User: The target is a SAM domain-containing protein from Pleosporales: MSFRALPQSADRKTLFAKLGLNDQVHRLMLEEAARSRDRLSIDPQNLTPHAKSNARVAQPYKWDQLSEMAKYSAQKDLAKYASEYTKPYYEQGWWTNGDNEENWVARWYLWHSFRYRDNRDNRGQVCE

The starting nanobody, numbered sequentially, is: QVQLQQSGGGLVQAGGSLRLSCAASGRTSNRIAVGWFRQAPGKEREFVGGISLRTDYTTYADSVRGRFTISRDDAKATVYLQMNSLKPEDTAVYYCATGPFGLRGNLEESYDIWGQGTQVTVSS

Structure prediction before any mutation:
């Protein structure tokens, strides 16, 4: 079976099958990722240079306004400080892409956390 | 590229302890996990335990949980397997291995570089 990272856009069914998740652990990982998202999206040091120069960019910052370096750092912190119940699943997500190390599990949850917040902020739209 | 050199095996009485070492040399920047495996004569190789080189998270096979401990010394690029309360059924050749993927427990396929093996013999 392939050990390749899933893309961040992979659906929930594929994610669950690859990691062996259940709904309870999934909810805990979403809660952890939401807290990481909140921290990531308020610090202007996390913005791309283009976004930093744009006076219309406001908190909370959106996924596409944040640098890849900030996203990688947030992924590593999410996996490193995960609870005992979620940590085994984040540990499956580490991989080396060339000279870069990445955690595709953490990236999936972080990106989806942004999607959920941003769709909710469009007046009651709920998306998972 | 990375190479793994093992040491620390030998003969020990049941109830005794040994510490195995797995020293890495060469390029280690793309190594994510180290796993320990063992193979007794006539049996398939089995997972013993592993450690994440990113978080120090450890996991163990049920047969050794509570008796074996994996640790590392980053300055020496070395991972250790501390084996306590050894039993005759722990007798095997022990291998360390490393790979570019996160811990998936007993999945040998995720490890692409292997140490040479060290014999551990536990006398009754």
């Amino acid at each position: 079976m392939s050990f390749r990272a899933l893309p961040q856009s992979a659906d929930r069914k594929t994610l669950f099958a690859k990691l062996g998740l259940n709904d309870q652990v999934h909810r805990l990982m979403l809660e952890e990722a939401a807290r990481s998202r909140d921290r990531l999206s308020i610090d202007p040091q996390n913005l791309t240079p283009h976004a930093k120069s744009n006076a219309r960019v406001a908190q909370p910052y959106k996924w596409d306004q944040l640098s890849e370096m900030a996203k990688y750092s947030a992924q590593k912190d999410l996996a490193k400080y995960a609870s005992e119940y979620t940590k085994p699943y984040y540990e499956q997500g580490w991989w080396t892409n060339g000279d870069n190390e990445e955690n595709w599990v953490a990236r999936w949850y972080l990106w989806h956390s942004f999607r959920y917040r941003d769709n909710r902020d469009n007046r009651g739209q709920v998306c998972e | 590229q990375v190479q793994l050199q093992q040491s620390g095996g030998g003969l020990v009485q049941a109830g005794g302890s040994l510490r195995l070492s797995c020293a890495a040399s060469g390029r280690t920047s793309n190594r994510i996990a180290v796993g320990w495996f063992r193979q007794a004569p006539g049996k398939e190789r089995e997972f013993v335990g592993g450690i994440s080189l990113r978080t120090d998270y450890t996991t163990y096979a049920d047969s050794v949980r509570g008796r074996f401990t994996i640790s590392r010394d980053d300055a020496k690029a070395t991972v250790y397997l501390q084996m306590n309360s050894l039993k005759p059924e722990d007798t095997a050749v022990y291998y360390c291995a490393t790979g570019p993927f996160g811990l998936r427990g007993n999945l040998e396929e995720s490890y692409d570089i292997w140490g040479q093996g060290t014999q551990v013999t536990v006398s009754s």

Expert: All structures and binding changes here are computed by a model, not measured.

User: Is the N30D+Y57L variant a weaker or stronger partner for the target?

Expert: Weaker, the prediction suggests. In the starting design, our template, binder Asn30 rests on target Thr96, and binder Tyr57 covers target Lys87, Pro88 and Glu91. The variant cannot be placed reliably. Losing the broad ring may matter, but either mutation could be responsible.

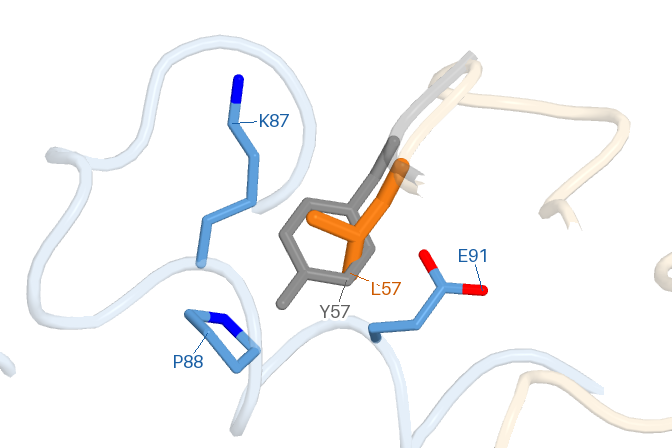
Y57L, with the old side chain gray, the new one orange, and target Lys87, Pro88 and Glu91 blue. Only one of the repeated predictions is pictured each time, with dashes for its possible hydrogen bonds; the text counts only contacts that most of the models share.

User: How would binding shift if the binder took on R54M+T55F?

Expert: It is predicted to weaken. Binder Arg54 forms a salt bridge with target Glu101, and binder Thr55 hydrogen-bonds to target Glu91. Neither hydrophobic replacement can do the same, which may be why no dependable binding arrangement emerges.

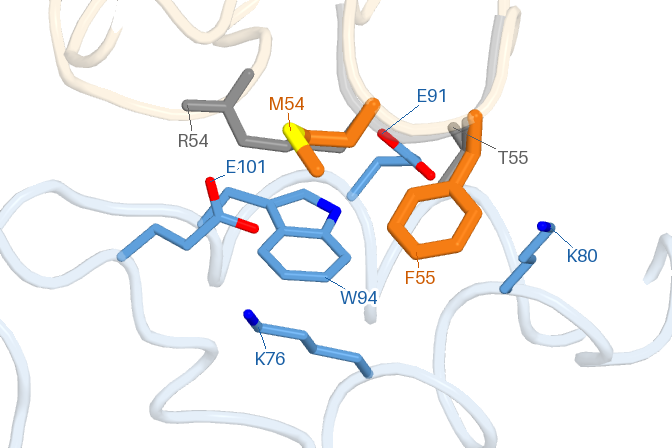
R54M+T55F laid onto the template's pose, near target Lys80, Glu91, Trp94 and Glu101.

User: Describe how the Y57N+R104G variant binds compared with the template.

Expert: More weakly, in the model. It gives up both the ring against the target's helix and binder Arg104's contact with target Gln92. Its placement is uncertain, and the two effects cannot be separated.

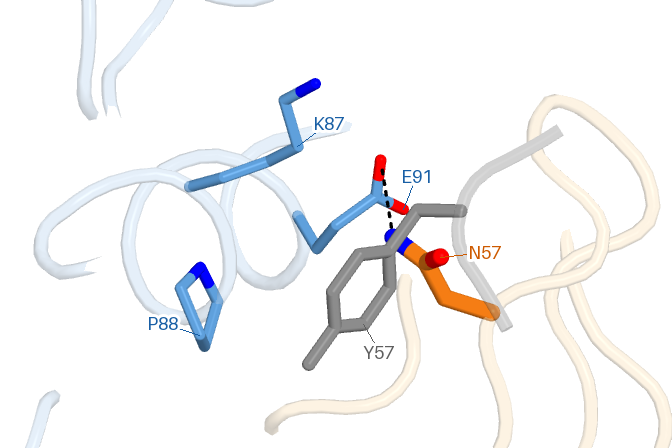
Y57N beside target Lys87, Pro88 and Glu91.

User: Does R104W do anything to binding at all?

Expert: Yes, it strengthens predicted binding and joins the template. In CDR3, Arg104 sits near the target's similarly charged Lys18. Tryptophan instead lies against target Ser2, Phe3, Lys18 and Gln92, and hydrogen-bonds to the Gln92 backbone. Less repulsion and wider packing probably both help.

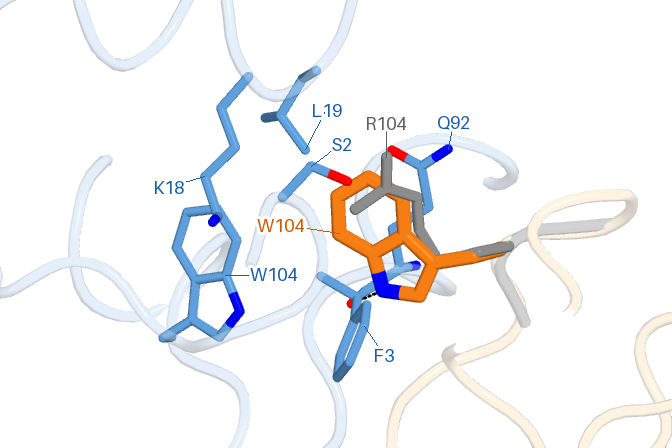
R104W among the target's Ser2, Phe3, Lys18, Leu19, Gln92 and its own Trp104.

User: Is the L103S variant a weaker or stronger partner?

Expert: Much weaker, by prediction, with no trustworthy placement. Binder Leu103 makes a backbone hydrogen bond with target Glu91. Serine could make that too, so the contacts don't explain the loss.

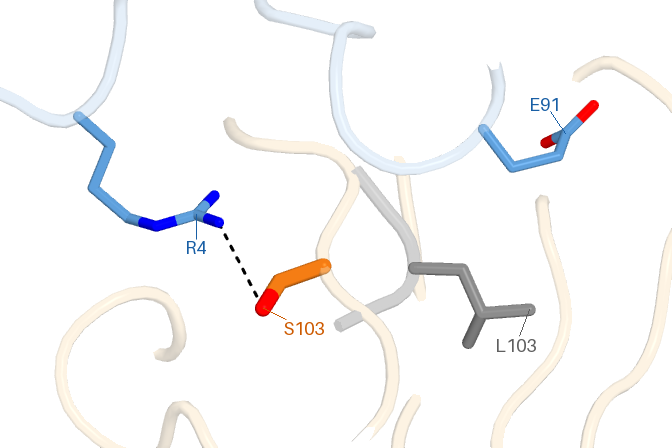
L103S with target Arg4 and Glu91.

User: How would binding shift with F101Y+L103F?

Expert: It is expected to strengthen greatly, and both mutations enter the template. Binder Tyr101 keeps target Phe3 but leaves Arg4, while binder Phe103 adds packing on target Glu91 to its backbone bond. Binder Trp104 reaches target Met1 but loses its hydrogen bond, and binder Tyr57 leaves target Pro88. These mixed changes don't readily explain so large a gain.

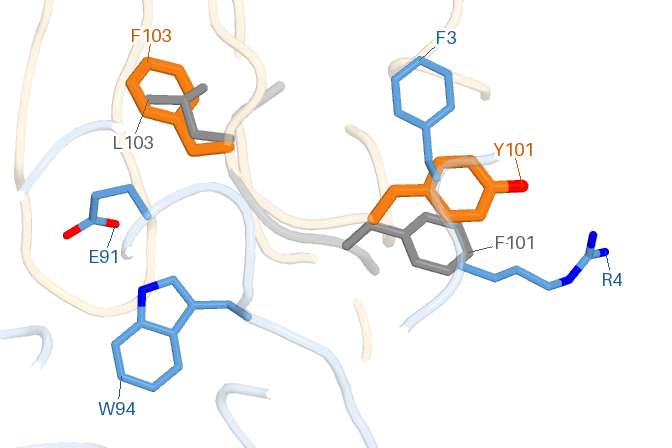
F101Y+L103F with target Phe3, Arg4, Glu91 and Trp94.

User: Describe how the I32F variant binds compared with this template.

Expert: More tightly, as modelled, so it becomes the template. In CDR1, Ile32 touches target Trp94 and Trp95. The larger ring also reaches target Thr96 and Glu101, plausibly covering these strands better. Binder Tyr57 and Trp104 regain the contacts lost in the previous step, though binder Thr55 leaves target Trp94.

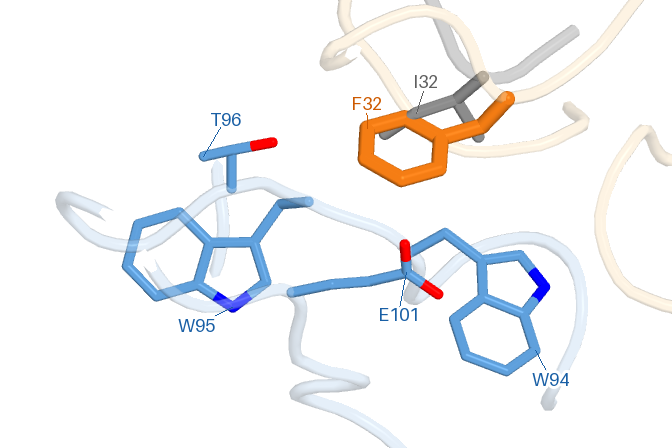
I32F against target Trp94, Trp95, Thr96 and Glu101.

User: Does N30H do anything to binding?

Expert: Not really: it is predicted to be neutral, and the template keeps Asn30. That residue only grazes target Thr96, whereas histidine packs against it and forms a hydrogen bond. Binder Arg54 loses its packing on target Glu101, however, perhaps offsetting the gain.

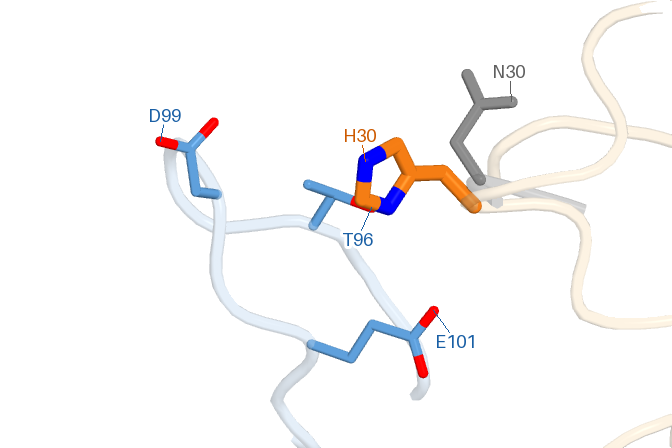
N30H near target Thr96, Asp99 and Glu101.

User: Is the R54E variant a weaker or stronger partner?

Expert: Far weaker, according to the model, which finds no convincing fit. Binder Arg54 lies on target Trp94 and pairs with target Glu101. Reversing its charge presumably turns that salt bridge into repulsion.

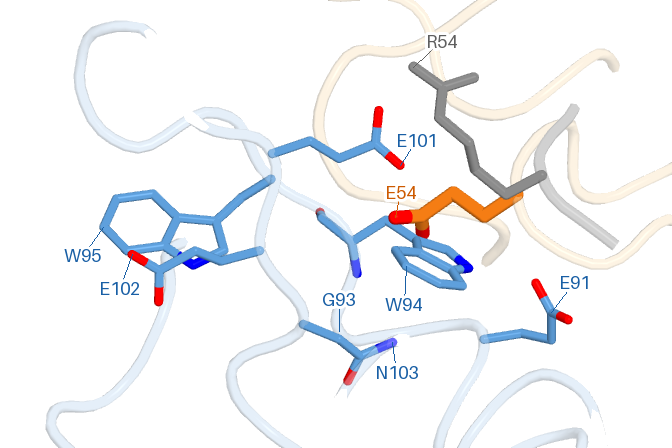
R54E laid onto the template's pose, near target Glu91, Trp94, Glu101 and Glu102.

User: How would binding shift if the binder took on F103L+W104G?

Expert: Predicted binding would fall sharply. Binder Leu103 makes backbone bonds with target Glu91 and now Gln92. But binder Gly104 merely brushes Gln92, losing tryptophan's hydrogen bond and its packing on target Met1 and Phe3. Binder Glu109 also comes away from Phe3.

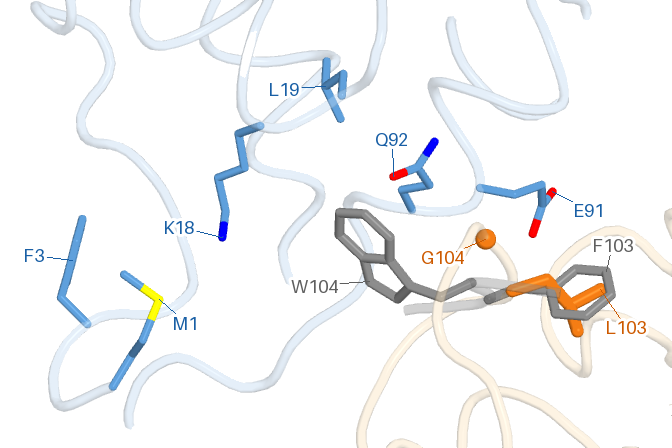
F103L+W104G with target Met1, Phe3, Lys18, Leu19, Glu91 and Gln92.

User: Describe how the variant with F103L alone binds.

Expert: About as the template does, by prediction, so Phe103 stays. Leucine keeps the backbone bond to target Glu91 without the packing, and binder Leu107 picks up target Met1. This points to W104G as the cause of the previous step's loss. It also suggests that F101Y drives the gain from F101Y+L103F, although the template has since changed.

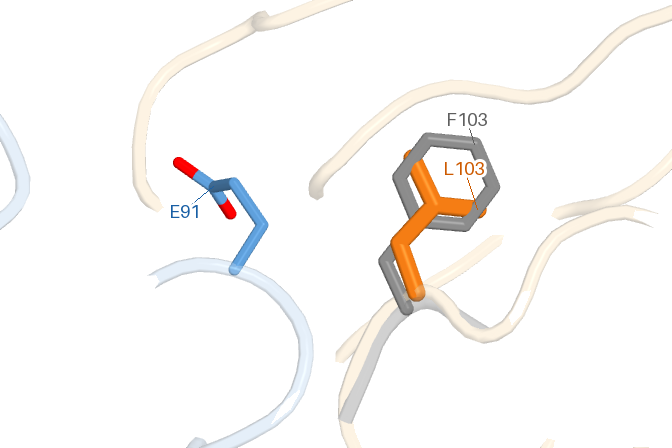
F103L beside target Glu91.

User: Does F32L do anything to binding at all?

Expert: Yes, it weakens computed binding. Like isoleucine, leucine touches target Trp94 and Trp95 but falls short of Thr96 and Glu101. Binder Thr55 regains target Trp94, apparently too little to replace the ring's reach.

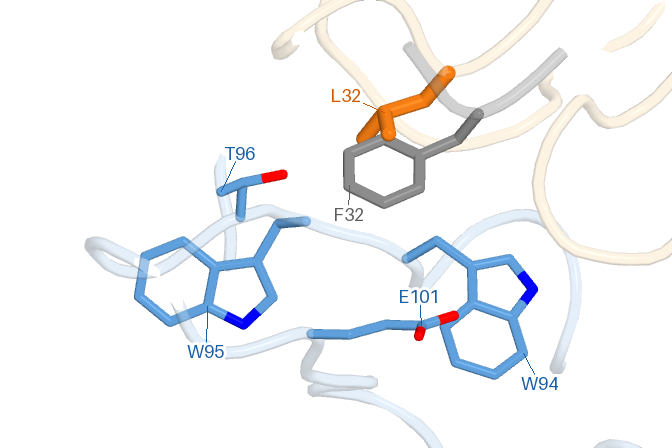
F32L against target Trp94, Trp95, Thr96 and Glu101.

User: Is the S110F variant a weaker or stronger partner?

Expert: Weaker, the model indicates. Serine and phenylalanine both contact target Phe3, and binder Tyr101 even gains target Arg4, so the contacts leave this result unexplained.

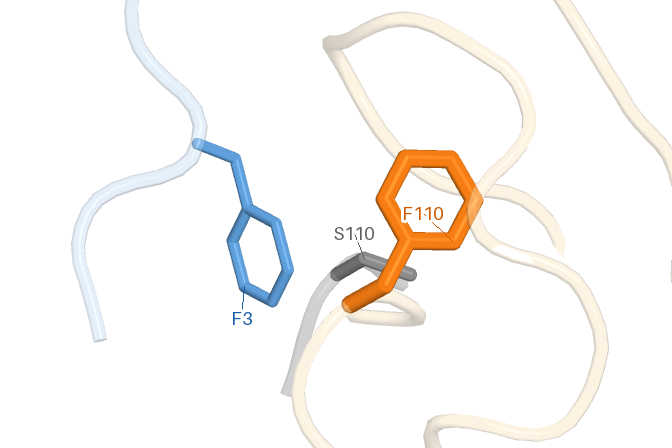
S110F beside target Phe3.

User: How would binding shift with T55K?

Expert: It is expected to weaken greatly, with no well-defined complex. Binder Thr55 hydrogen-bonds to target Glu91 while touching target Lys80. Lysine is probably too long for that bond, and it would bring a positive charge near Lys80.

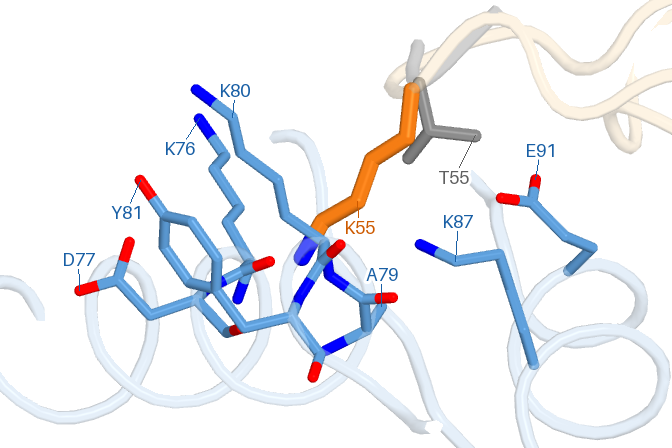
T55K laid onto the template's pose, near target Lys76, Asp77, Lys80, Lys87 and Glu91.

User: Describe how the S52Y variant binds compared with the template.

Expert: Far more weakly, in the prediction, and its position on the target is unsettled. Binder Ser52 also hydrogen-bonds to target Glu91. Tyrosine carries its hydroxyl much farther out, so it likely breaks that bond and crowds the site.

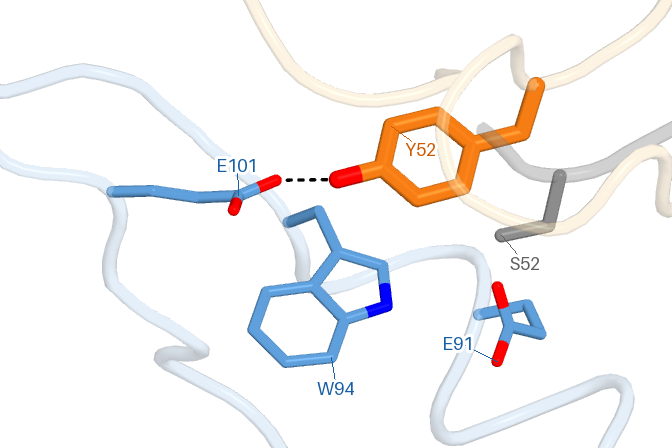
S52Y with target Glu91, Trp94 and Glu101.

User: Does Y101L+L107D do anything to binding?

Expert: Yes, modelled binding drops steeply. Binder Tyr101 and Leu107 both rest on target Phe3. In the variant, Leu101 only skims target Phe3, Trp94 and Trp95, and Asp107 makes no lasting contact. Binder Glu109 and Ser110 leave Phe3 too, and binder Trp104 loses its hydrogen bond. The cluster around Phe3 seems to unravel, though neither mutation can be singled out.

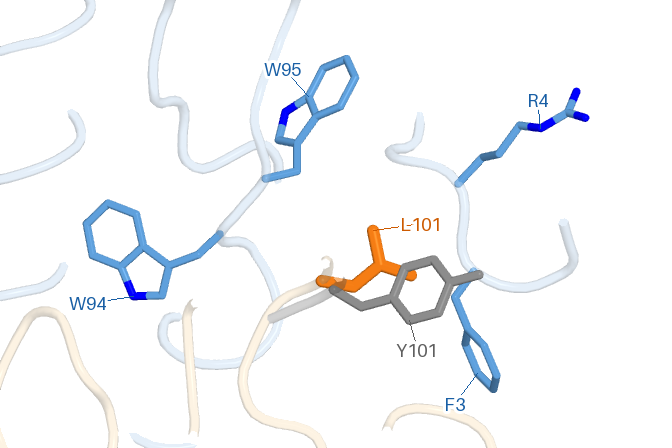
Y101L with target Phe3, Arg4, Trp94 and Trp95.

User: Which design comes out best overall?

Expert: The one carrying I32F+F101Y+L103F+R104W, predicted to bind far better than the start, with a confidently modelled interface: QVQLQQSGGGLVQAGGSLRLSCAASGRTSNRFAVGWFRQAPGKEREFVGGISLRTDYTTYADSVRGRFTISRDDAKATVYLQMNSLKPEDTAVYYCATGPYGFWGNLEESYDIWGQGTQVTVSS

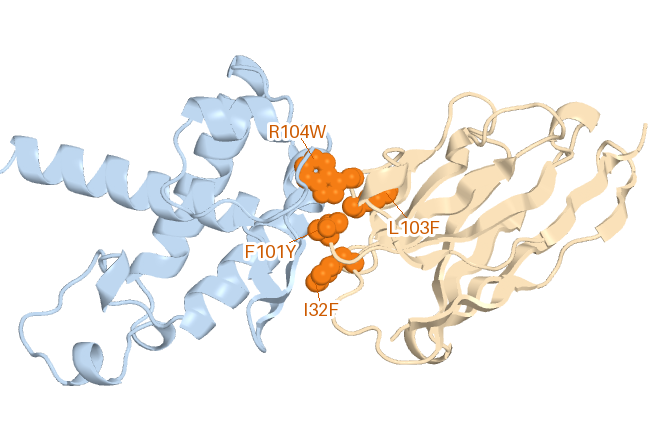
The final complex, with the target pale blue, the binder pale orange and the side chains of I32F+F101Y+L103F+R104W as orange spheres.

User: What does this target want from a binder?

Expert: The predictions favor aromatic cover in two places. In CDR1, Phe32 spans target Trp94, Trp95, Thr96 and Glu101 better than isoleucine or leucine. In CDR3, Tyr101, Trp104, Leu107, Glu109 and Ser110 gather around target Phe3. Binder Gly102 and residue 103 make backbone bonds to target Trp94 and Glu91, with either phenylalanine or leucine serving at 103.

In CDR2, they favor small hydrogen-bonding Ser52 and Thr55 for target Glu91, and positive Arg54 for target Glu101. Binder Tyr57 seems worth keeping, though that evidence comes only from paired mutations.

On the binder, they disfavor bulk at 52 or 110, lysine at 55, negative charge at 54, serine at 103, arginine or glycine at 104, and stripping the hydrophobic cover from target Phe3.